User: An arginine flanked by two more arginines marks this site on the target, a single-stranded DNA-binding protein from Synechococcales. The binder is an antibody Fv.

Target: MTASITLVGRAATPLAAVFYESGSVRVTFAVTINRRRFGGPSEPFFLELWGKPAQRAHDEVQLGALIGVVGDLRMQDGKPWILVDRLEVLCAPCSDAAEVA

Starting Fv: VH: EVQLVESGGGLVQPGGSLRLSCAASGFDLSFYAIHWVRQAPGKGLEWVAYIWLVFNYTYYADSVKGRFTISADTSKNTAYLQMNSLRAEDTAVYYCARVDRLVIIIDDGGLGFAYWGQGTLVTVSS VL: DIQMTQSPSSLSASVGDRVTITCRASQSIDDDLAWYQQKPGKAPKLLIYSASSLQSGVPSRFSGSRSGTDFTLTISSLQPEDFATYYCQQDYDDALTFGQGTKVEIK

Here is the predicted structure of the unmutated complex.
């Protein structure tokens, strides 16, 4: 059914927010990882957030940001979705040169 | 409780075929990469192949590429290793294995294999 | 493929000894190395992942370290249950490889 997952990756799409009359907020976007071990270019994981964590993500997460995520992984229409419990911004987006140190 | 149970080993002639099963319980097999690792009698460990259904990905060691096919049946929570054109050097105990938990970190390896089955013996002999 | 050269191939030691096993990668693999213990007739048991992280339930006398492409497993005070064969394994790329093993025997 689902599996608990911890993931660190980069925001790959802009965050889409839907604000409901109930006061609920739903945010969706994609995150990618670069995985040499698992066959090269990463497929995206799709993230779904609700409520205050969704509001915070909408306010704080920029395209290309490095984020840490804890949640429940499920397959939806052949795609990996995470219902996010916790999200942390680990690093703001960096230029390509940021990796040089 | 996470468990992996291999089955399907036995005696087979060179050039023959055999299918191994790795039955998983306590977790959904589709979310974890399932690896096969073998050990010839009195020898060291050799990684063989993995399947990771989340990404629809498979990868094989060069020594078995073209002869072995890894697959899975999610309705039975079981991974399979189809072994064709078997050779004497394929004689080994075959283990299936997976990582401790799903921790996937950009630009990082993994957690190593925390869960292993008991192994199933394949003997390729005339 | 990345070659993992493990040394020594065997050693004899007494209970209480400090034991050191090394593994050298043929190229840089960052910290993407695991250590396993295996006893006869049993599946391997994970000891260390990510070069130096101790797996849950593994005694603290086991430790791992890295210097460049050289990796070391140390058992600070050998116990009777530690007589086994030890393997390193890189997980840097998809073609995973193991060292050839180090057998630790009672002196």
């Amino acid at each position: 059914m689902t599996a608990s997952i911890t993931l660190v990756g980069r925001a790959a799409t802009p965050l889409a927010a839907v604000f409901y009359e109930s006061g609920s907020v739903r945010v969706t976007f994609a995150v990618t990882i670069n995985r040499r071990r698992f066959g090269g270019p990463s497929e995206p994981f799709f993230l779904e957030l609700w409520g205050k964590p969704a509001q915070r993500a909408h306010d704080e997460v920029q395209l290309g940001a490095l984020i840490g995520v804890v949640g429940d992984l499920r397959m939806q229409d052949g795609k990996p979705w995470i219902l996010v419990d916790r999200l942390e911004v680990l690093c703001a987006p960096c230029s390509d040169a940021a990796e040089v140190a | 409780e996470v468990q992996l149970v291999e089955s399907g080993g036995g005696l087979v002639q060179p050039g023959g075929s055999l299918r191994l099963s790795c039955a998983a319980s306590g977790f959904d097999l589709s979310f974890y990469a399932i690896h096969w690792v073998r050990q010839a009698p009195g020898k060291g460990l050799e990684w063989v192949a993995y399947i990771w259904l989340v990404f629809n990905y498979t990868y094989y060691a060069d020594s078995v590429k073209g002869r072995f096919t890894i697959s899975a049946d999610t309705s039975k929570n079981t991974a399979y290793l189809q072994m064709n054109s078997l050779r004497a050097e394929d004689t080994a105990v075959y283990y299936c294995a997976r990582v401790d938990r799903l921790v996937i970190i950009i630009d990082d390896g993994g957690l190593g294999f925390a869960y292993w089955g008991q192994g199933t013996l394949v003997t390729v002999s005339s | 493929d990345i070659q993992m050269t493990q040394s020594p191939s065997s050693l004899s030691a007494s209970v209480g000894d400090r034991v050191t096993i090394t593994c050298r990668a043929s190229q840089s693999i960052d910290d993407d190395l695991a250590w396993y213990q295996q006893k006869p007739g049993k599946a391997p048991k994970l000891l260390i992942y990510s070069a130096s992280s101790l797996q849950s339930g593994v005694p603290s006398r086991f430790s791992g370290s890295r210097s460049g492409t050289d990796f070391t497993l140390t058992i600070s005070s050998l116990q009777p249950e530690d007589f086994a064969t030890y393997y390193c394994q890189q997980d840097y790329d998809d073609a995973l490889t193991f060292g050839q093993g180090t057998k630790v025997e009672i002196k």

How should I read the comparisons?

Expert: All structures and binding changes here are computed, with no measurement to confirm them. HC and LC denote the binder's heavy and light chains, each numbered sequentially. Each variant is made from, and compared with, the incumbent, the best design so far.

User: HC V99, in CDR-H3, has no steady target contact. Does V99->N reduce binding?

Expert: Yes, predicted binding falls sharply, and no reliable bound structure emerges. Valine may support the loop from within, a role that polar asparagine would fill poorly.

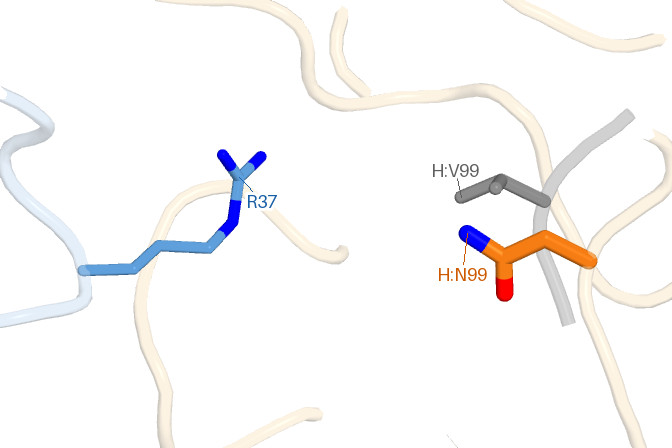
HC V99->N near target R37, with the old side chain gray, the new one orange and target residues blue. Here and below, any dashes link polar atoms that lie close in one sampled model; some don't hold up in repeat predictions, and the text doesn't count them.

User: HC F31, in CDR-H1, rests against target T2, A3, L73, R74 and M75. Quick check on F31->L: gain, loss or wash?

Expert: A predicted gain, making this the incumbent. Leucine keeps those partners, while HC Y32 reaches target A3 and HC V54 reaches target F45, although HC I106 loses its backbone bond to target V8. A smaller hydrophobic side chain may let its neighbors settle closer.

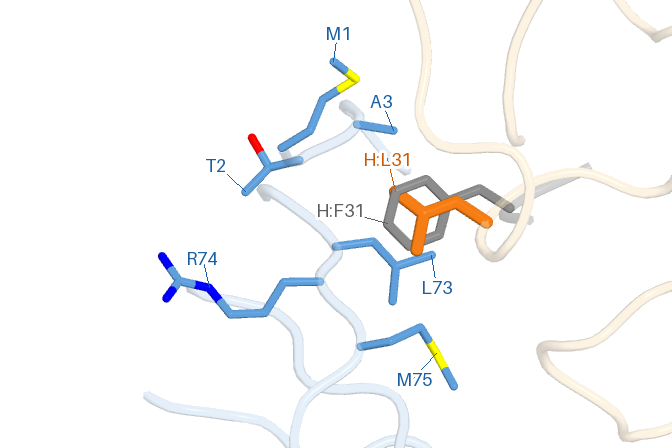
HC F31->L with target T2, A3, L73, R74 and M75.

User: HC V54, in CDR-H2, touches target F45 and P80. True or false: V54->M would favor binding.

Expert: False; predicted binding is about the same, so valine stays. Methionine adds target L73, but HC L31 loses target R74. This hydrophobic patch seems to accept extra length without rewarding it.

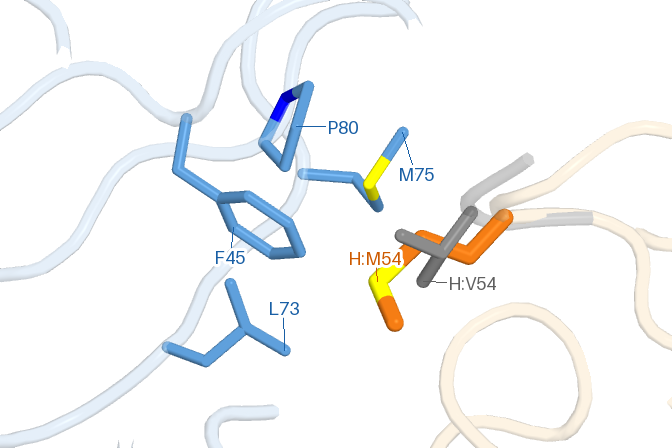
HC V54->M with target F45, L73, M75 and P80.

User: HC Y32, in CDR-H1, lies against target A3. Does the Y32->K variant hold on more tightly?

Expert: Seemingly not; its predicted grip loosens drastically, and the model finds no convincing placement. A flexible, charged lysine probably cannot replace the packing of an aromatic ring.

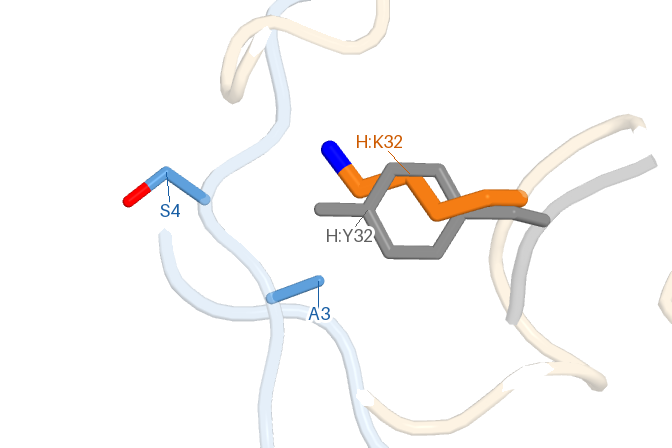
HC Y32->K with target A3 and S4.

User: HC I104, in CDR-H3, touches target I33 and F45 and pairs its backbone with target T6 and V8. How does I104->L compare in affinity?

Expert: It is predicted to outperform the incumbent and replaces it. Leucine keeps the pairing and nestles against target I5, L7 and I33, while HC D108 gains a salt bridge to target R35. Branching farther from the backbone may suit this hydrophobic surface.

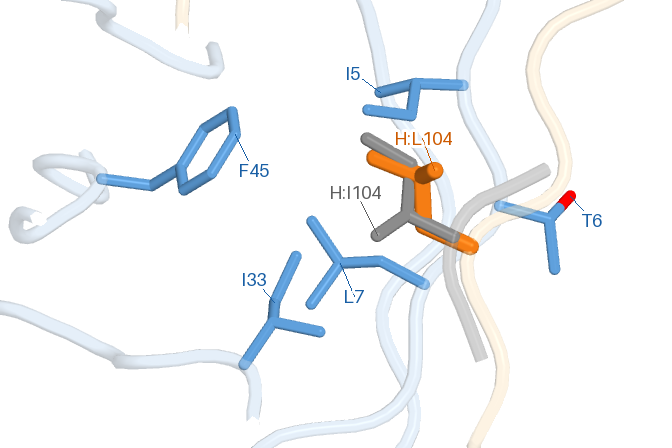
HC I104->L with target I5, T6, L7, I33 and F45.

User: HC V103, next door, only grazes target T6. Does V103->G reduce binding?

Expert: Yes, the prediction is weaker. Glycine still brushes T6, but HC L102 and L104 lose their backbone hydrogen bonds to the target strand. Valine favors an extended backbone, so it probably holds the loop in shape for pairing.

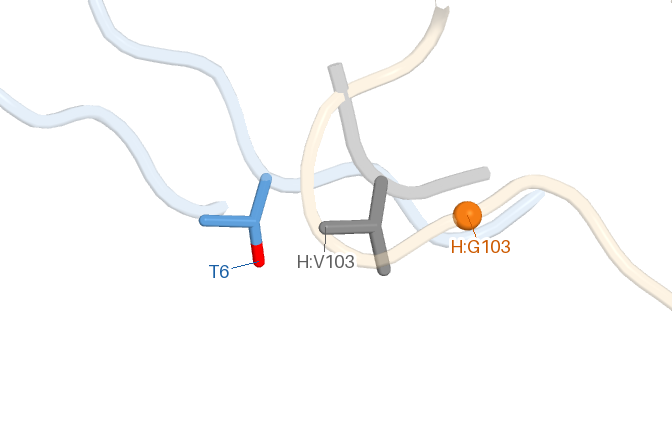
HC V103->G with target T6.

User: HC I105, in the same loop, leans on target V8. Is I105->P a gain, loss or wash?

Expert: A large predicted loss. Proline still touches V8, and HC V54 loses target F45, which hardly explains the size of the drop. Proline's ring and missing amide hydrogen may fit poorly in this strand-like stretch.

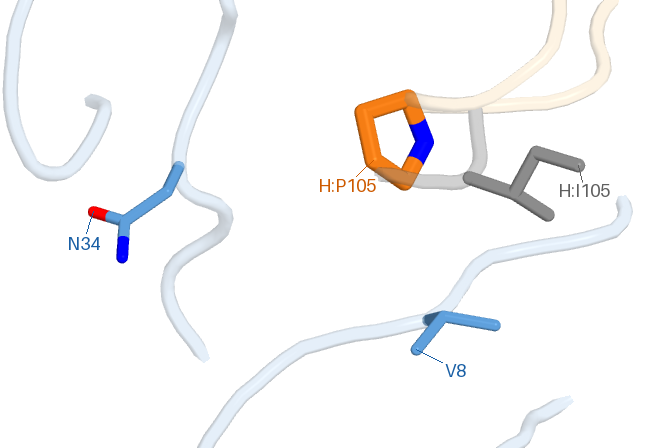
HC I105->P with target V8 and N34.

User: HC S30, in CDR-H1, lightly brushes target M75. True or false: S30->I would favor binding.

Expert: False; it is predicted to disfavor binding strongly. Isoleucine does pack against M75, but HC V54 loses target F45 and HC F55 loses target I33 and F38. The added bulk may displace CDR-H2.

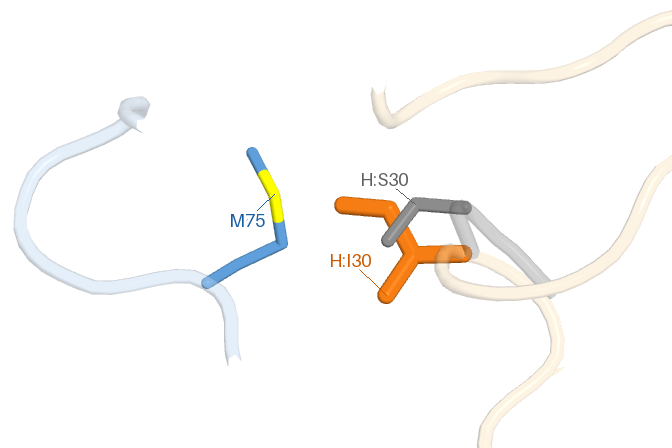
HC S30->I with target M75.

User: Back to HC Y32 and its contact with target A3. Does the Y32->W variant grip more tightly?

Expert: Seemingly yes, by prediction, and it becomes the incumbent. Tryptophan keeps A3, HC L31 regains target R74, and LC D93 forms a salt bridge with target R36. Taken with the lysine result, this suggests that a broad aromatic surface suits the position.

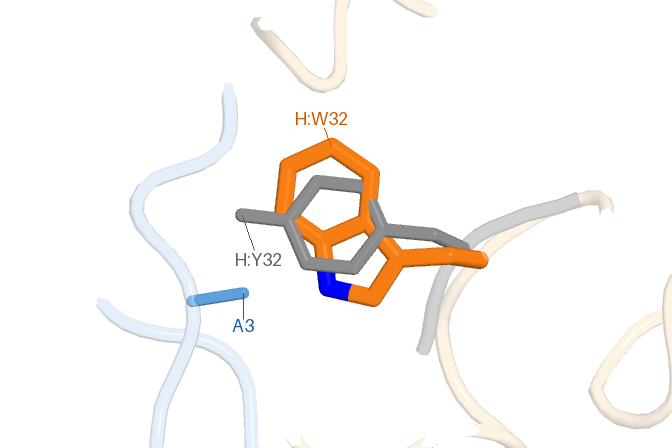
HC Y32->W with target A3.

User: HC F55, in CDR-H2, sits among target I33, F38, S42 and F45. How does F55->W compare with the incumbent?

Expert: Its predicted affinity falls short. Tryptophan keeps F45 and reaches target E43 but leaves the other partners, and HC Y57 and LC Y92 lose hydrogen bonds to target R37. The larger ring probably cannot fit where phenylalanine does.

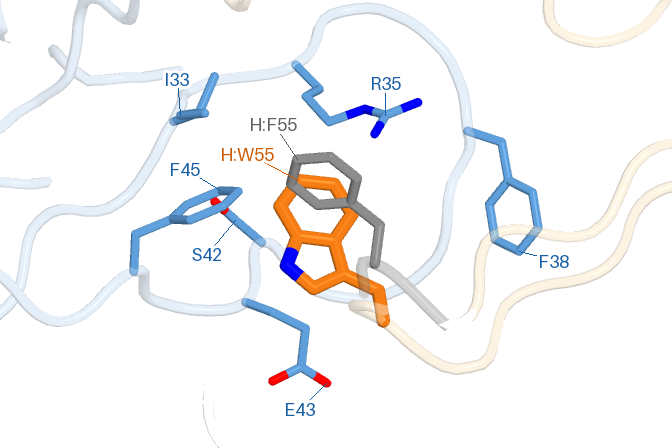
HC F55->W with target I33, F38, S42, E43 and F45.

User: HC Y57, also in CDR-H2, touches target F38 and hydrogen-bonds to the backbone of target R37. Does Y57->E reduce binding?

Expert: Yes, in the model it does. Glutamate keeps F38 and forms a salt bridge with target R35, but the R37 bond disappears, as do the bridges from HC D108 to R35 and LC D91 to R37. The new acid may simply compete with existing ones.

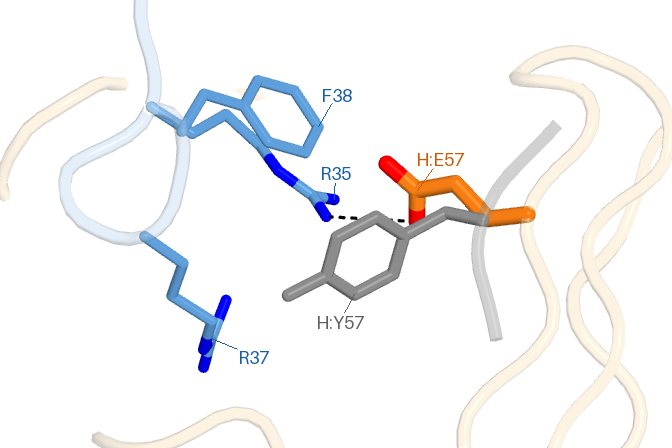
HC Y57->E with target R35, R37 and F38.

User: HC L102, in CDR-H3, packs against target I5 and pairs its backbone with target T6. Gain, loss or wash for L102->V?

Expert: A large computed loss. Valine retains those interactions, so the contacts do not explain it. The shorter side chain may fill the space beside I5 less completely.

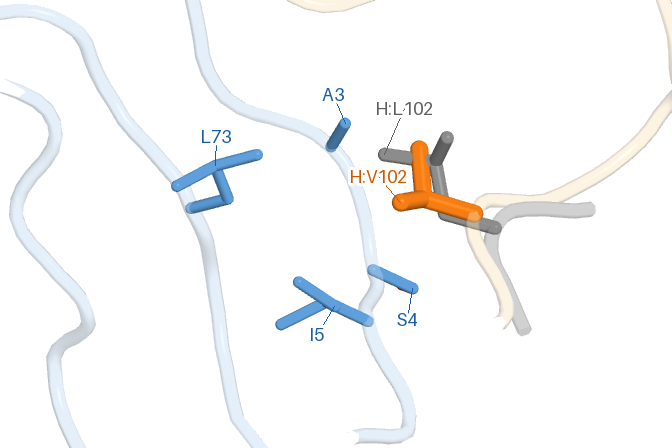
HC L102->V with target A3, S4, I5 and L73.

User: LC D91, in CDR-L3, holds target R37 through a salt bridge and a backbone hydrogen bond. True or false: D91->Q would favor binding.

Expert: False; binding is expected to weaken. Neutral glutamine keeps the hydrogen bond but loses the bridge, and LC D93 loses its bridge to target R36. Negative charge appears to matter here.

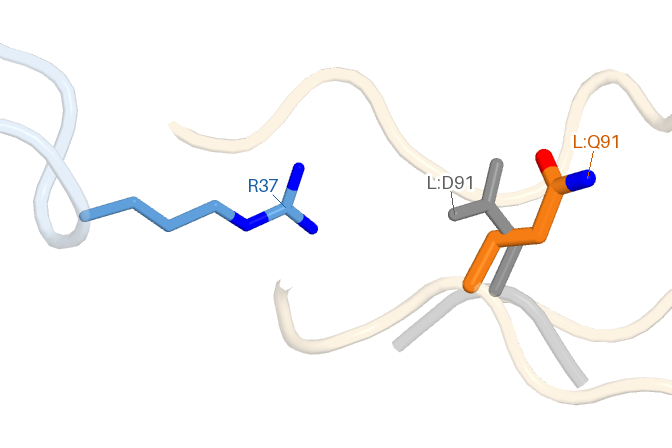
LC D91->Q with target R37.

User: HC D108, in CDR-H3, lies along target R35, forms a salt bridge with it and makes a backbone hydrogen bond with target R37. Does the D108->S variant hold on more tightly?

Expert: Seemingly not; its modelled grip loosens. Serine only skims those arginines, probably because it lacks the charge and shape to engage them.

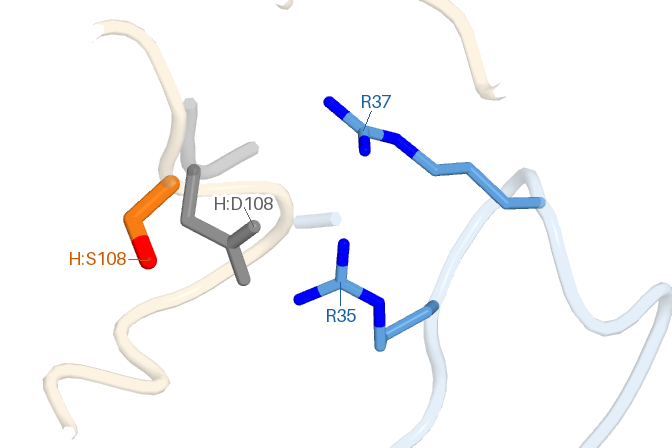
HC D108->S with target R35 and R37.

User: HC I106, in CDR-H3, pairs its backbone with target R36. How does I106->R compare in affinity?

Expert: It falls short of the incumbent in the prediction. Arginine finds no lasting contact, and HC D108 lets go of target R35. Repulsion from the target's arginine run is a plausible cause.

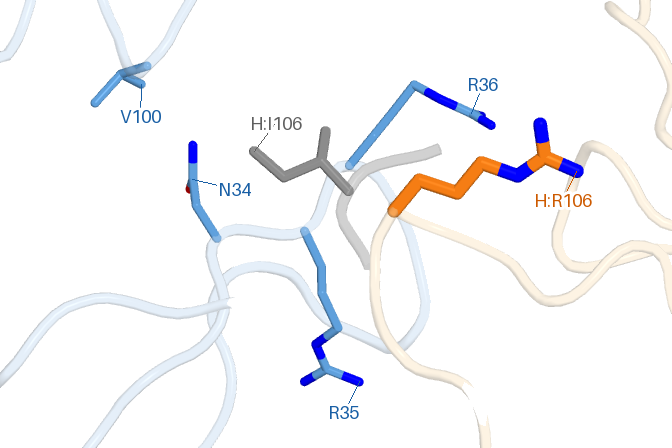
HC I106->R with target N34, R35, R36 and V100.

User: Consider HC D108 again, with its hold on target R35 and R37. Does D108->E reduce binding?

Expert: Yes, predicted binding drops. Glutamate keeps the backbone bond with R37 but loses R35 despite its charge. Since serine also fares worse, the position seems to need both a negative charge and aspartate's shorter reach.

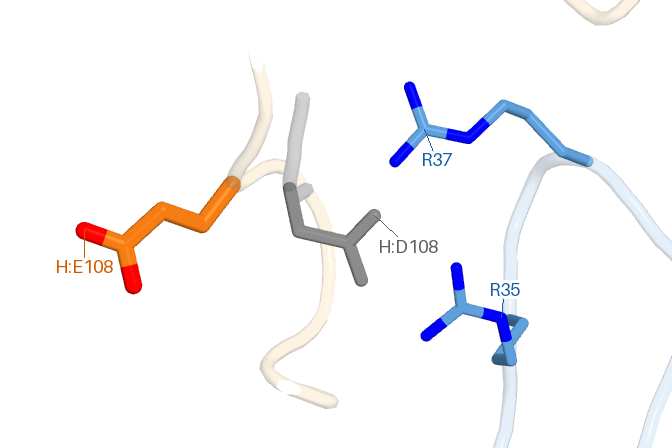
HC D108->E with target R35 and R37.

User: HC L104 contacts target I5, L7 and I33 and pairs with target T6 and V8. Is reverting it, L104->I, a gain, loss or wash?

Expert: A predicted loss, so leucine stays. Isoleucine preserves the pairing but trades L7 for target R35, and HC D108 stops packing against R35. This agrees with the earlier swap and suggests that leucine's reach to L7 helps.

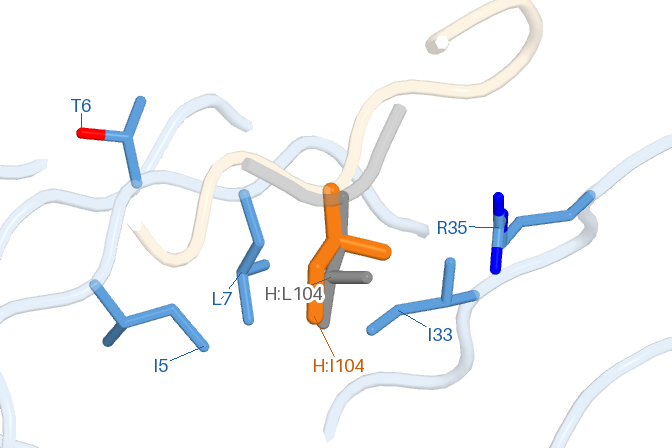
HC L104->I with target I5, T6, L7, I33 and R35.

User: Which design comes out best overall?

Expert: The one carrying HC F31->L + Y32->W + I104->L. It is predicted to bind far better than the starting Fv, with a confidently modelled interface.

Final Fv: VH: EVQLVESGGGLVQPGGSLRLSCAASGFDLSLWAIHWVRQAPGKGLEWVAYIWLVFNYTYYADSVKGRFTISADTSKNTAYLQMNSLRAEDTAVYYCARVDRLVLIIDDGGLGFAYWGQGTLVTVSS VL: DIQMTQSPSSLSASVGDRVTITCRASQSIDDDLAWYQQKPGKAPKLLIYSASSLQSGVPSRFSGSRSGTDFTLTISSLQPEDFATYYCQQDYDDALTFGQGTKVEIK

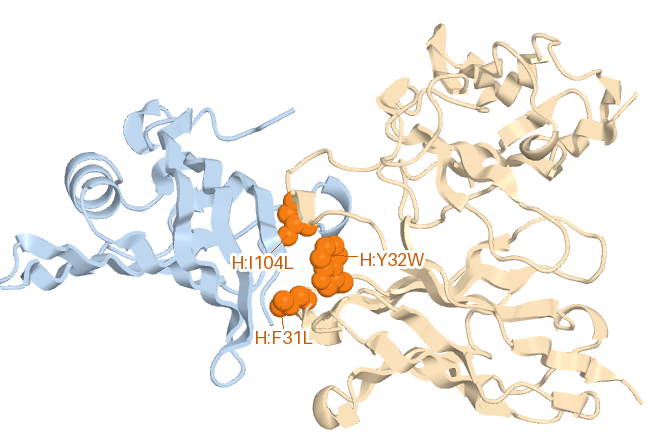
The final complex, with the target pale blue, the binder pale orange and side chains that differ from the start as orange spheres.

User: What does this target want from a binder?

Expert: The predictions favor an extended CDR-H3 that pairs with the target strand at T6 and V8. Leucines at HC 102 and 104 cover target I5, L7 and I33, with valine at HC 103 and isoleucine at HC 105 apparently maintaining the shape.

On the neighboring surfaces, they favor leucine at HC 31 against target L73 to M75, tryptophan at HC 32 over target A3, and phenylalanine at HC 55 between target F38 and F45. HC 54 accepts valine or methionine.

For target R35 to R37, they favor precisely placed aspartates, notably HC D108 and LC D91, with HC Y57 bonding to the R37 backbone.

They disfavor glycine or proline in the paired stretch, a shorter side chain at HC 102, extra bulk at HC 30 or 55, asparagine at HC 99, positive charge at HC 32 or 106, and glutamate at HC 57 or 108.